A loop phenylalanine, the second of an adjacent pair, is the landmark of this site on the target, a DUF3368 domain-containing protein from the Bacteroidota/Chlorobiota group. The binder is a helical minibinder of 71 residues.

Target sequence: MIVVSDTSVIGNLLMVDKLHLLNALFEKVIIPDKVADELSALETFGYNVDNIFQAEIISVRSVKNREKVESLLEELDPGESEAIVLALELDIPLLLIDEKTGRAKAEELGIEVTGLLGILLRAKAKGSIPALKPIVDSLISDAKFFINDKLYKSVLLKARED

Starting design: SIMEELIKLVQRAFQFVYSLIEAVGSGSERADYIRFKLGIIYFGLKLLKRRLQNEDDPSAQESDVENILNQ

This is the structural model for those sequences.
Amino acid sequence: MIVVSDTSVIGNLLMVDKLHLLNALFEKVIIPDKVADELSALETFGYNVDNIFQAEIISVRSVKNREKVESLLEELDPGESEAIVLALELDIPLLLIDEKTGRAKAEELGIEVTGLLGILLRAKAKGSIPALKPIVDSLISDAKFFINDKLYKSVLLKARED
Amino acid sequence: SIMEELIKLVQRAFQFVYSLIEAVGSGSERADYIRFKLGIIYFGLKLLKRRLQNEDDPSAQESDVENILNQ
């Protein structure tokens, strides 16, 4: 399965050294130029961003329809805007994105969405990880990923790790 | 709510920083340095926006959990 991704999912996985989970789920993860630019900023926080750009599964592609990208910039950031337009251009039905407004826009345009928690649940269901709880705990502590108590318990219940 | 107002403020700050990055361009050592500093601010605002949104409205995260169970 080939997917397009926004910044947050890849960035969070890099922060907890779980970028390799994408290999278990997808054949290729395509990111637009602006998402690659945003991920490069992680180097200032001490992360090795070369792991992203040297990974065989991750491919950078340029968006051609700049007018459509610009139309989205009123509501969305540049990475989200480029990712949505790139998914449309490549006829790719699934976008990895956590941001609420970007998810709503993608769905309005007929693109399916999933975010970081969805990725972890898919990896657990496929048998690619034995447990998602340690990864979620690392995301909270090391990547400062926010999840409220009710949702945290719900995710563990759904993964049968309660 | 205060959280909605903060998210709107962060979005406006984000758009302003993006405009500055575009206006500075690239191609000189000074321009590259300024873009680098603006890039750090840009990324920080992106992370802050995500955190505030999830604290205010967890519906995107809830949807991810629900969609897996419906498959």

Every structure and outcome here is a computed prediction, not a lab measurement.

Relative to the start, our first working design, S63H seems to leave predicted complex formation unaffected. This helix 3 serine only grazes target R103, and histidine does little more, brushing R103 and E107.

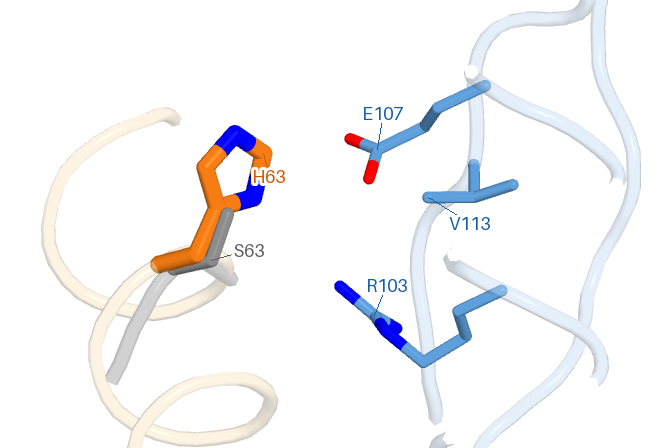
S63H near target R103 and E107, with the old side chain gray, the new one orange and target residues blue. Each close-up shows one of several predicted models, with close polar atoms joined by dashes; the discussion ignores those that don't recur across predictions.

For F43I in helix 2, predicted binding is essentially unchanged. Phenylalanine lies against target A41, L42 and F45, while isoleucine leans on E38, so the ring appears dispensable here. The working design keeps F43.

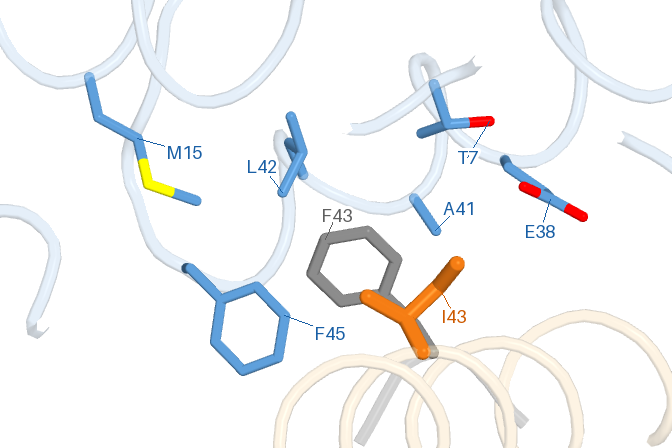
F43I among target E38, A41, L42 and F45.

The G39W and R50F design is predicted to be a far stronger binder, and becomes the working design. In helix 2, W39 rests on target E38 and A41, where glycine hardly made contact. F50 trades arginine's salt bridges with target D6, D77 and E80 for packing against D98, F145 and F146. Filling space and avoiding the cost of burying a charge could both help, but neither mutation is tested alone.

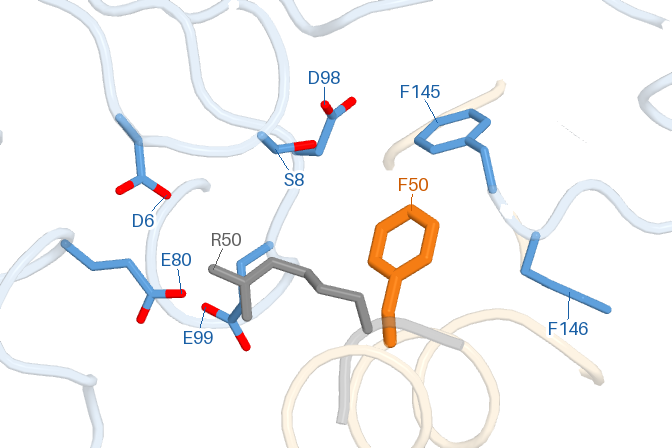
R50F with target D6, E80, D98, F145 and F146.

Together, Q11N, Y18R and Q53E roughly match the working design in modelled binding. In helix 1, N11 lets go of target E75 and L76, and R18 keeps P78 but loses K34. In helix 2, E53 gives up hydrogen bonds to target E99 and T101. A new salt bridge from binder K46 to target E99 may compensate. None is kept.

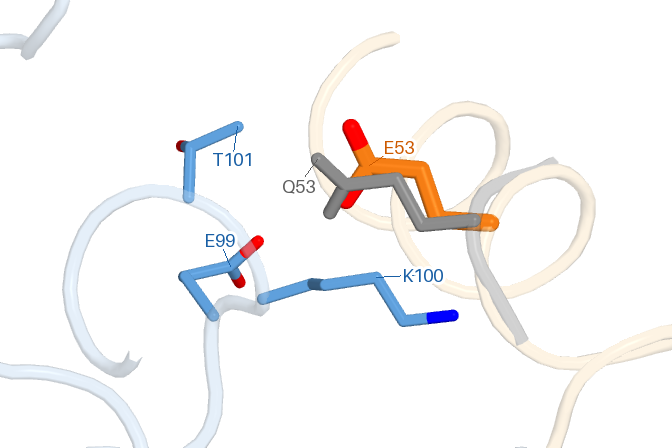
Q53E beside target E99, K100 and T101.

I read P58S with D64Q as a large loss for predicted binding. The binder's loop proline sits against target N148, while serine finds no lasting partner. In helix 3, neutral Q64 touches target R103 and L151 but lacks aspartate's salt bridge to R103 and hydrogen bond to the G115 backbone. Either change could be responsible.

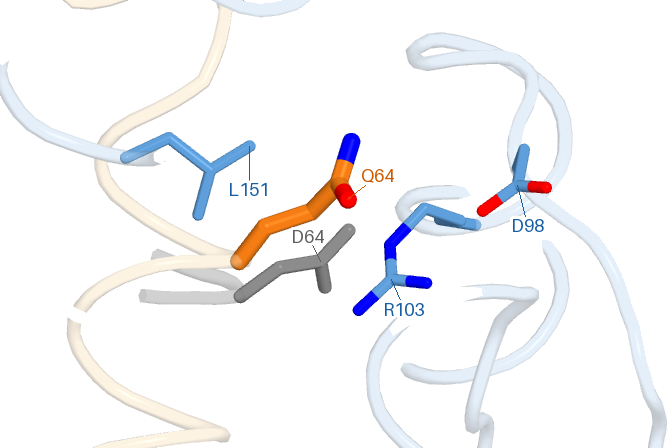
D64Q near target D98, R103 and L151, with the old binder laid onto the new pose.

For F50Y with R51V, the computed consequence is a large loss in complex formation. Y50 still meets target F145 and F146 but leaves D98, and V51 drops arginine's contact with F146. The added hydroxyl may fit poorly, or valine may be too short and too unfavorable in a helix.

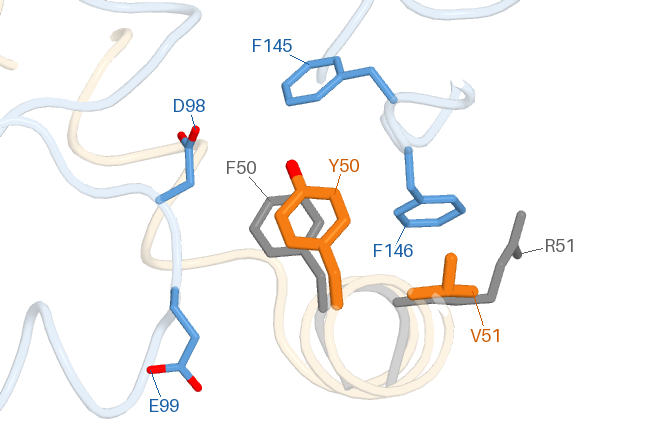
F50Y and R51V beside target D98, F145 and F146.

Combining F14W, Y18W and L47H seems to disfavor the modelled complex. W14 spreads from target D77 onto L76 and P78, W18 keeps tyrosine's partners, and H47 loosens helix 2's contact with target K144. The bigger rings may crowd helix 1, or the leucine may be missed.

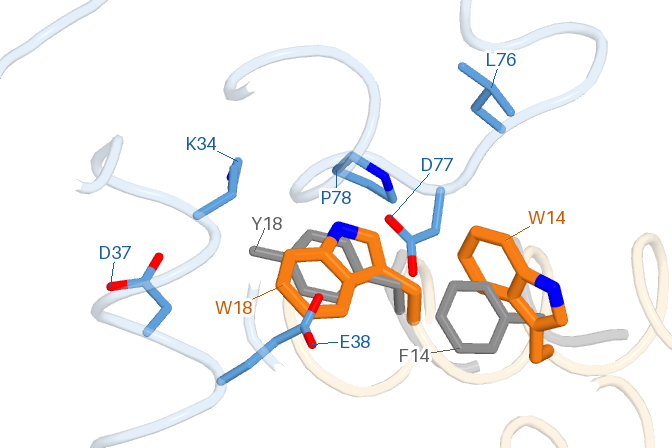
Y18W and F14W near target K34, L76, D77 and P78.

With L47R alone, expected binding is about the same, so L47 stays. Both side chains lie against target K144, suggesting that arginine's hydrocarbon stem can stand in for leucine.

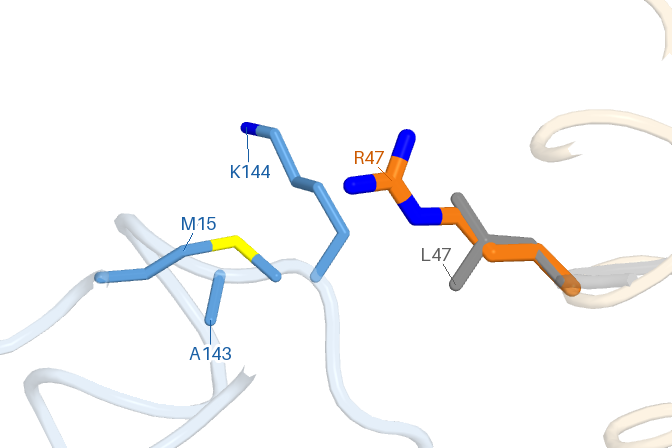
L47R beside target A143 and K144.

The Y42N and D64W design is predicted to be a far weaker binder. It cannot be placed reliably on the target, so its contacts are unknown. It removes both the helix 2 tyrosine that hydrogen bonds to target E38 and the aspartate that pairs with target R103, either of which could matter.

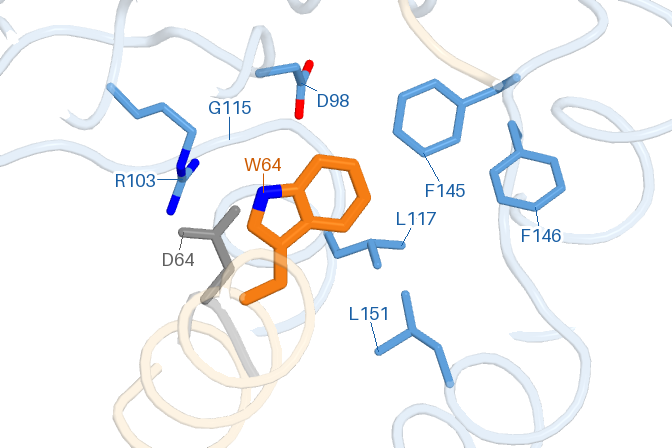
D64W near target D98, R103 and G115, with the variant laid onto the earlier design's pose.

P58L falls far below the working design in predicted binding. Leucine touches more of the target, adding F146, I147 and L151 to N148. However, binder F50 loses target F145 and binder E55 loses target F146. My inference is that proline's rigidity shapes the loop and positions its neighbors.

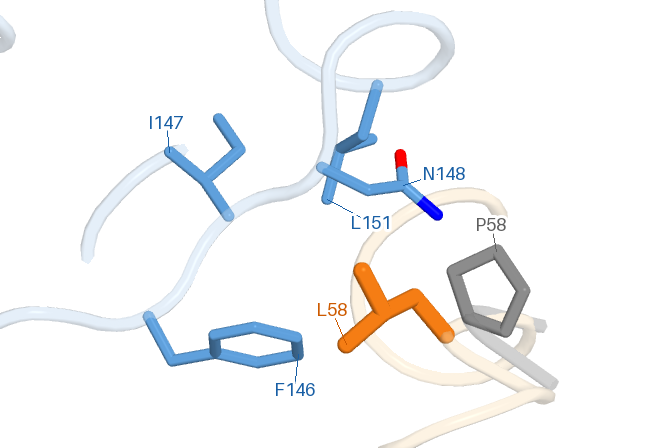
P58L among target F146, I147, N148 and L151.

As I see it, the set F36K, F50A and I68G is a non-event for predicted binding. K36 still meets target T44, but A50 loses the phenylalanine pair, and G68, in the binder's tail, nearly abandons target L121, R122 and K158. New packing of binder V65 on target L117 and L151 may offset this, though the contacts don't fully explain the tolerance. The working design stays.

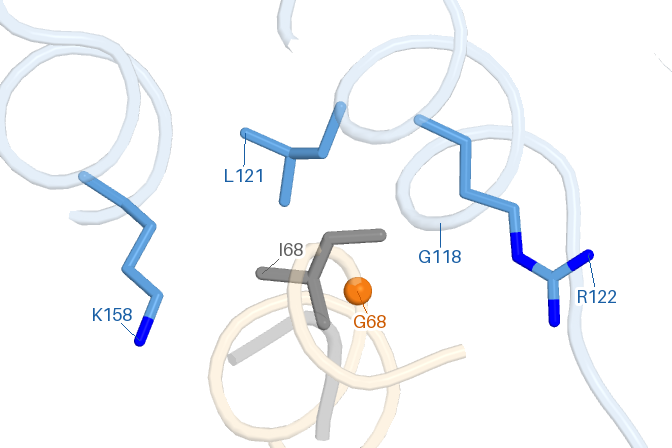
I68G near target G118, L121, R122 and K158.

The expected result of I40T, N54D and I68V is poorer complex formation. In helix 2, T40 and D54 keep their respective target partners, F45 and F146, while V68 loses R122. Since glycine at 68 is tolerated in the previous design, I suspect the added polarity beside those two rings.

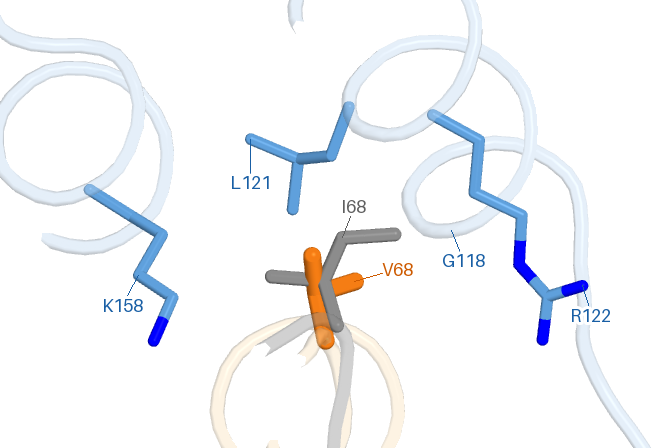
I68V beside target L121, R122 and K158.

F14I is predicted to favor complex formation, and it joins the working design. The helix 1 phenylalanine presses on target D77, which isoleucine scarcely reaches. No contact is gained, so the cause is unclear, though moving a nonpolar ring away from a carboxylate might help.

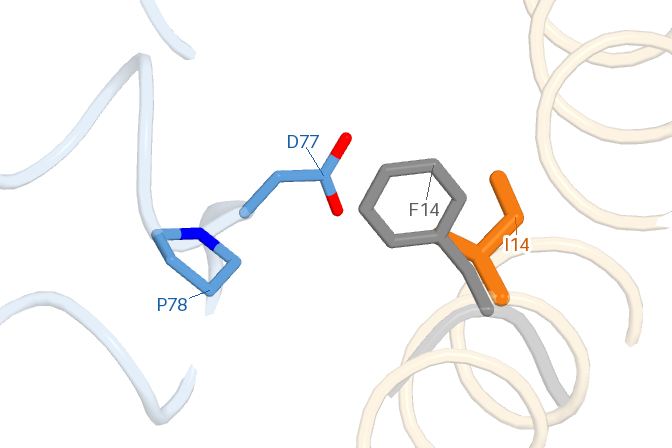
F14I beside target D77 and P78.

With F36S, E55F and I68Y, computed binding improves, and all three carry forward. S36 largely withdraws from target T44. F55 keeps the loop's contacts with target F146 and N148, now offering F146 a ring in place of a charge. Y68 extends from target L121 and R122 to G118 and K158, and binder E66 gains a salt bridge to K158. The aromatics plausibly help, but the credit can't be divided.

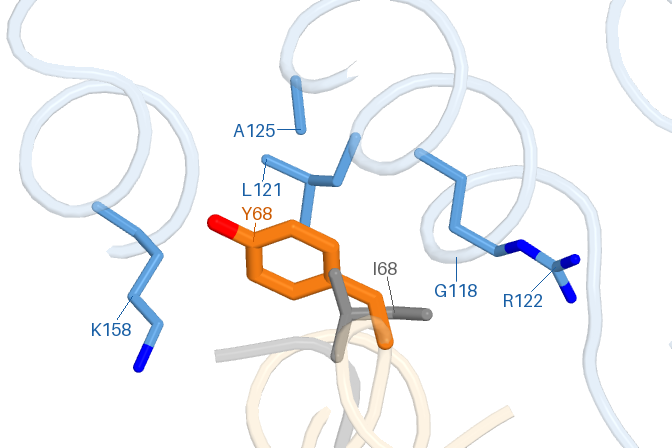
I68Y among target G118, L121, R122 and K158.

The Q53Y, F55L and Q61Y design is modelled as a far weaker binder than the working design. Each position loses a hydrogen bond to the target: 53 to E99, 55 to N148, and 61, in helix 3, to the F146 backbone. Y61 adds packing on target D98, which apparently cannot make up for them.

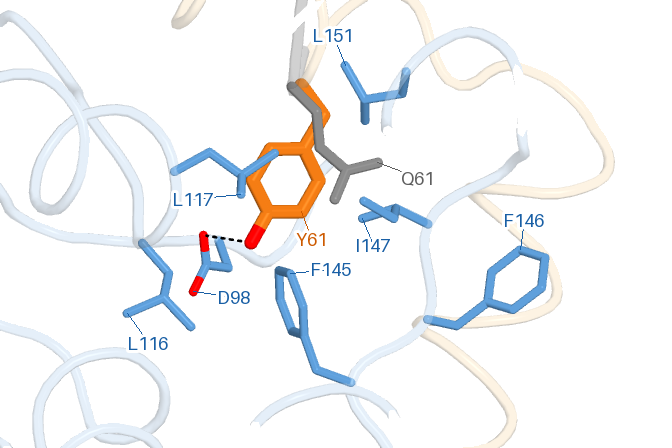
Q61Y near target D98, F146 and L151.

F50R with Y68T underperforms the working design by a wide margin in the prediction. R50 leaves target F145 and F146 and lies on D98 and E99, without the salt bridges it has in the starting design. The short T68 retains only target L121. Both patches lose aromatic cover, a likely cost.

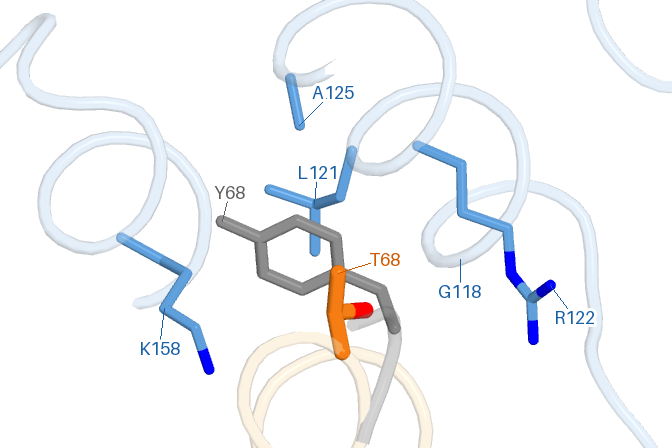
Y68T among target G118, L121, R122 and K158.

I count I40M, K49D and F50R as a large predicted loss for binding. M40 keeps target T44 and F45. D49 forfeits lysine's salt bridge to target E99, and R50 picks up that pairing but loses F145 and F146. Arginine at 50 is a recurring suspect, although a new acid near this acidic surface could also hurt.

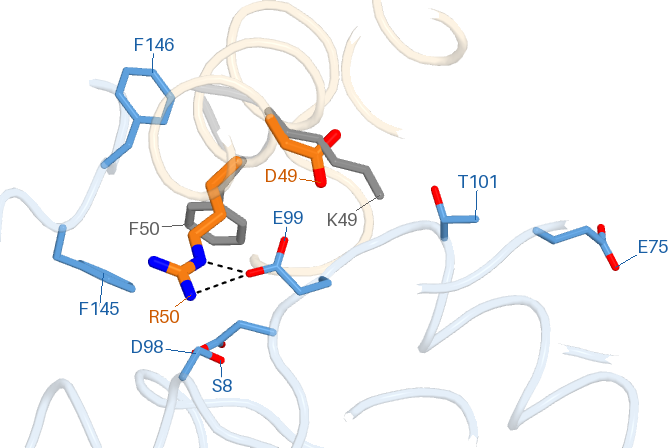
F50R and K49D near target D98, E99, F145 and F146.

For A60L, the modelled effect on complex formation is a loss. Leucine keeps this helix 3 position's contacts with target K100 and R103, but binder D57 loses its backbone hydrogen bond to K100. The extra bulk may nudge the adjoining loop.

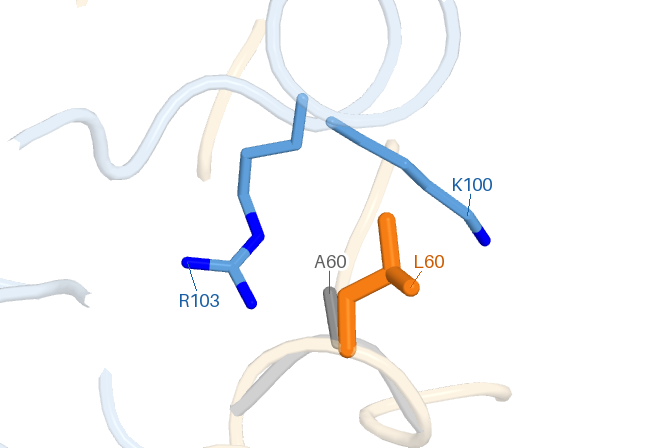
A60L beside target K100 and R103.

F55E with A60S appears to leave predicted complex formation about where it is, and neither is kept. E55 holds the same target partners, F146 and N148, while S60 swaps packing on target R103 for an extra hydrogen bond to it. Unless the two effects cancel, the ring at 55 adds little.

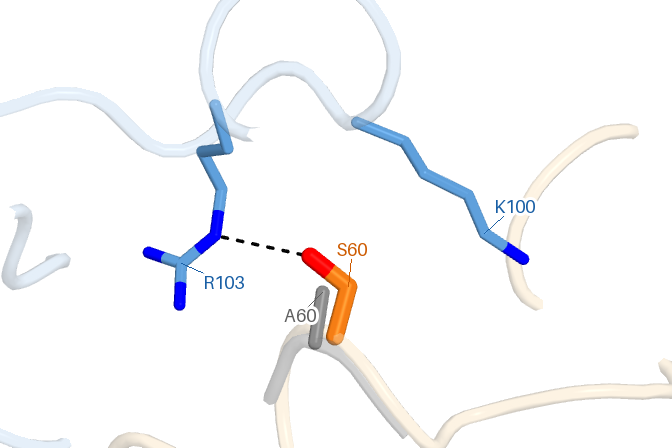
A60S beside target K100 and R103.

The best design overall carries F14I, F36S, G39W, R50F, E55F and I68Y. It is predicted to bind far better than the start, with a confidently modelled interface.

Final design: SIMEELIKLVQRAIQFVYSLIEAVGSGSERADYIRSKLWIIYFGLKLLKFRLQNFDDPSAQESDVENYLNQ

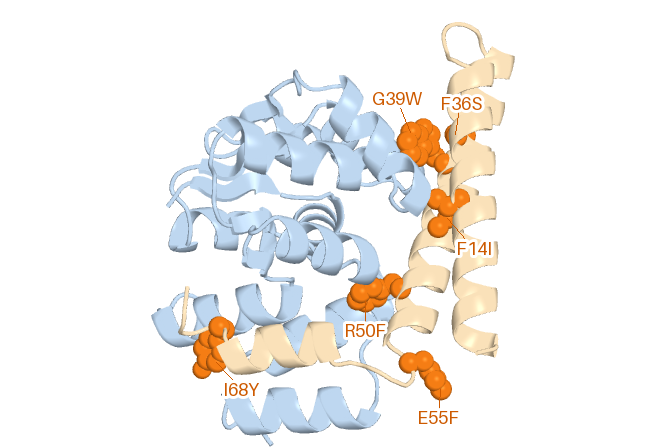
The whole final complex, with the target pale blue, the binder pale orange and side chains that differ from the start as orange spheres.

For this target, the predictions favor a helix 2 that combines W39 against target E38 and A41 with F50 against target F145 and F146. Alanine at 50 is tolerated in one combination, whereas designs that replace F50 with arginine or tyrosine fare much worse. Binder K46 and K49 complement the target's acidic D77, E80 and E99.

Further along, they favor proline at binder position 58, a small residue at 60, and probably Q61 and D64, which hydrogen bond to the target backbone, with D64 also pairing with target R103. Tyrosine at 68 appears to suit the patch around target L121 without being essential, and isoleucine is preferred over phenylalanine at 14. Binder positions 43, 47 and 63 each tolerate a substitution.

The clearest thing to avoid is leucine at 58 or 60. The combined mutations also argue against replacing D64, putting acids at 49 or 54, and trading hydrogen bonds for bulk.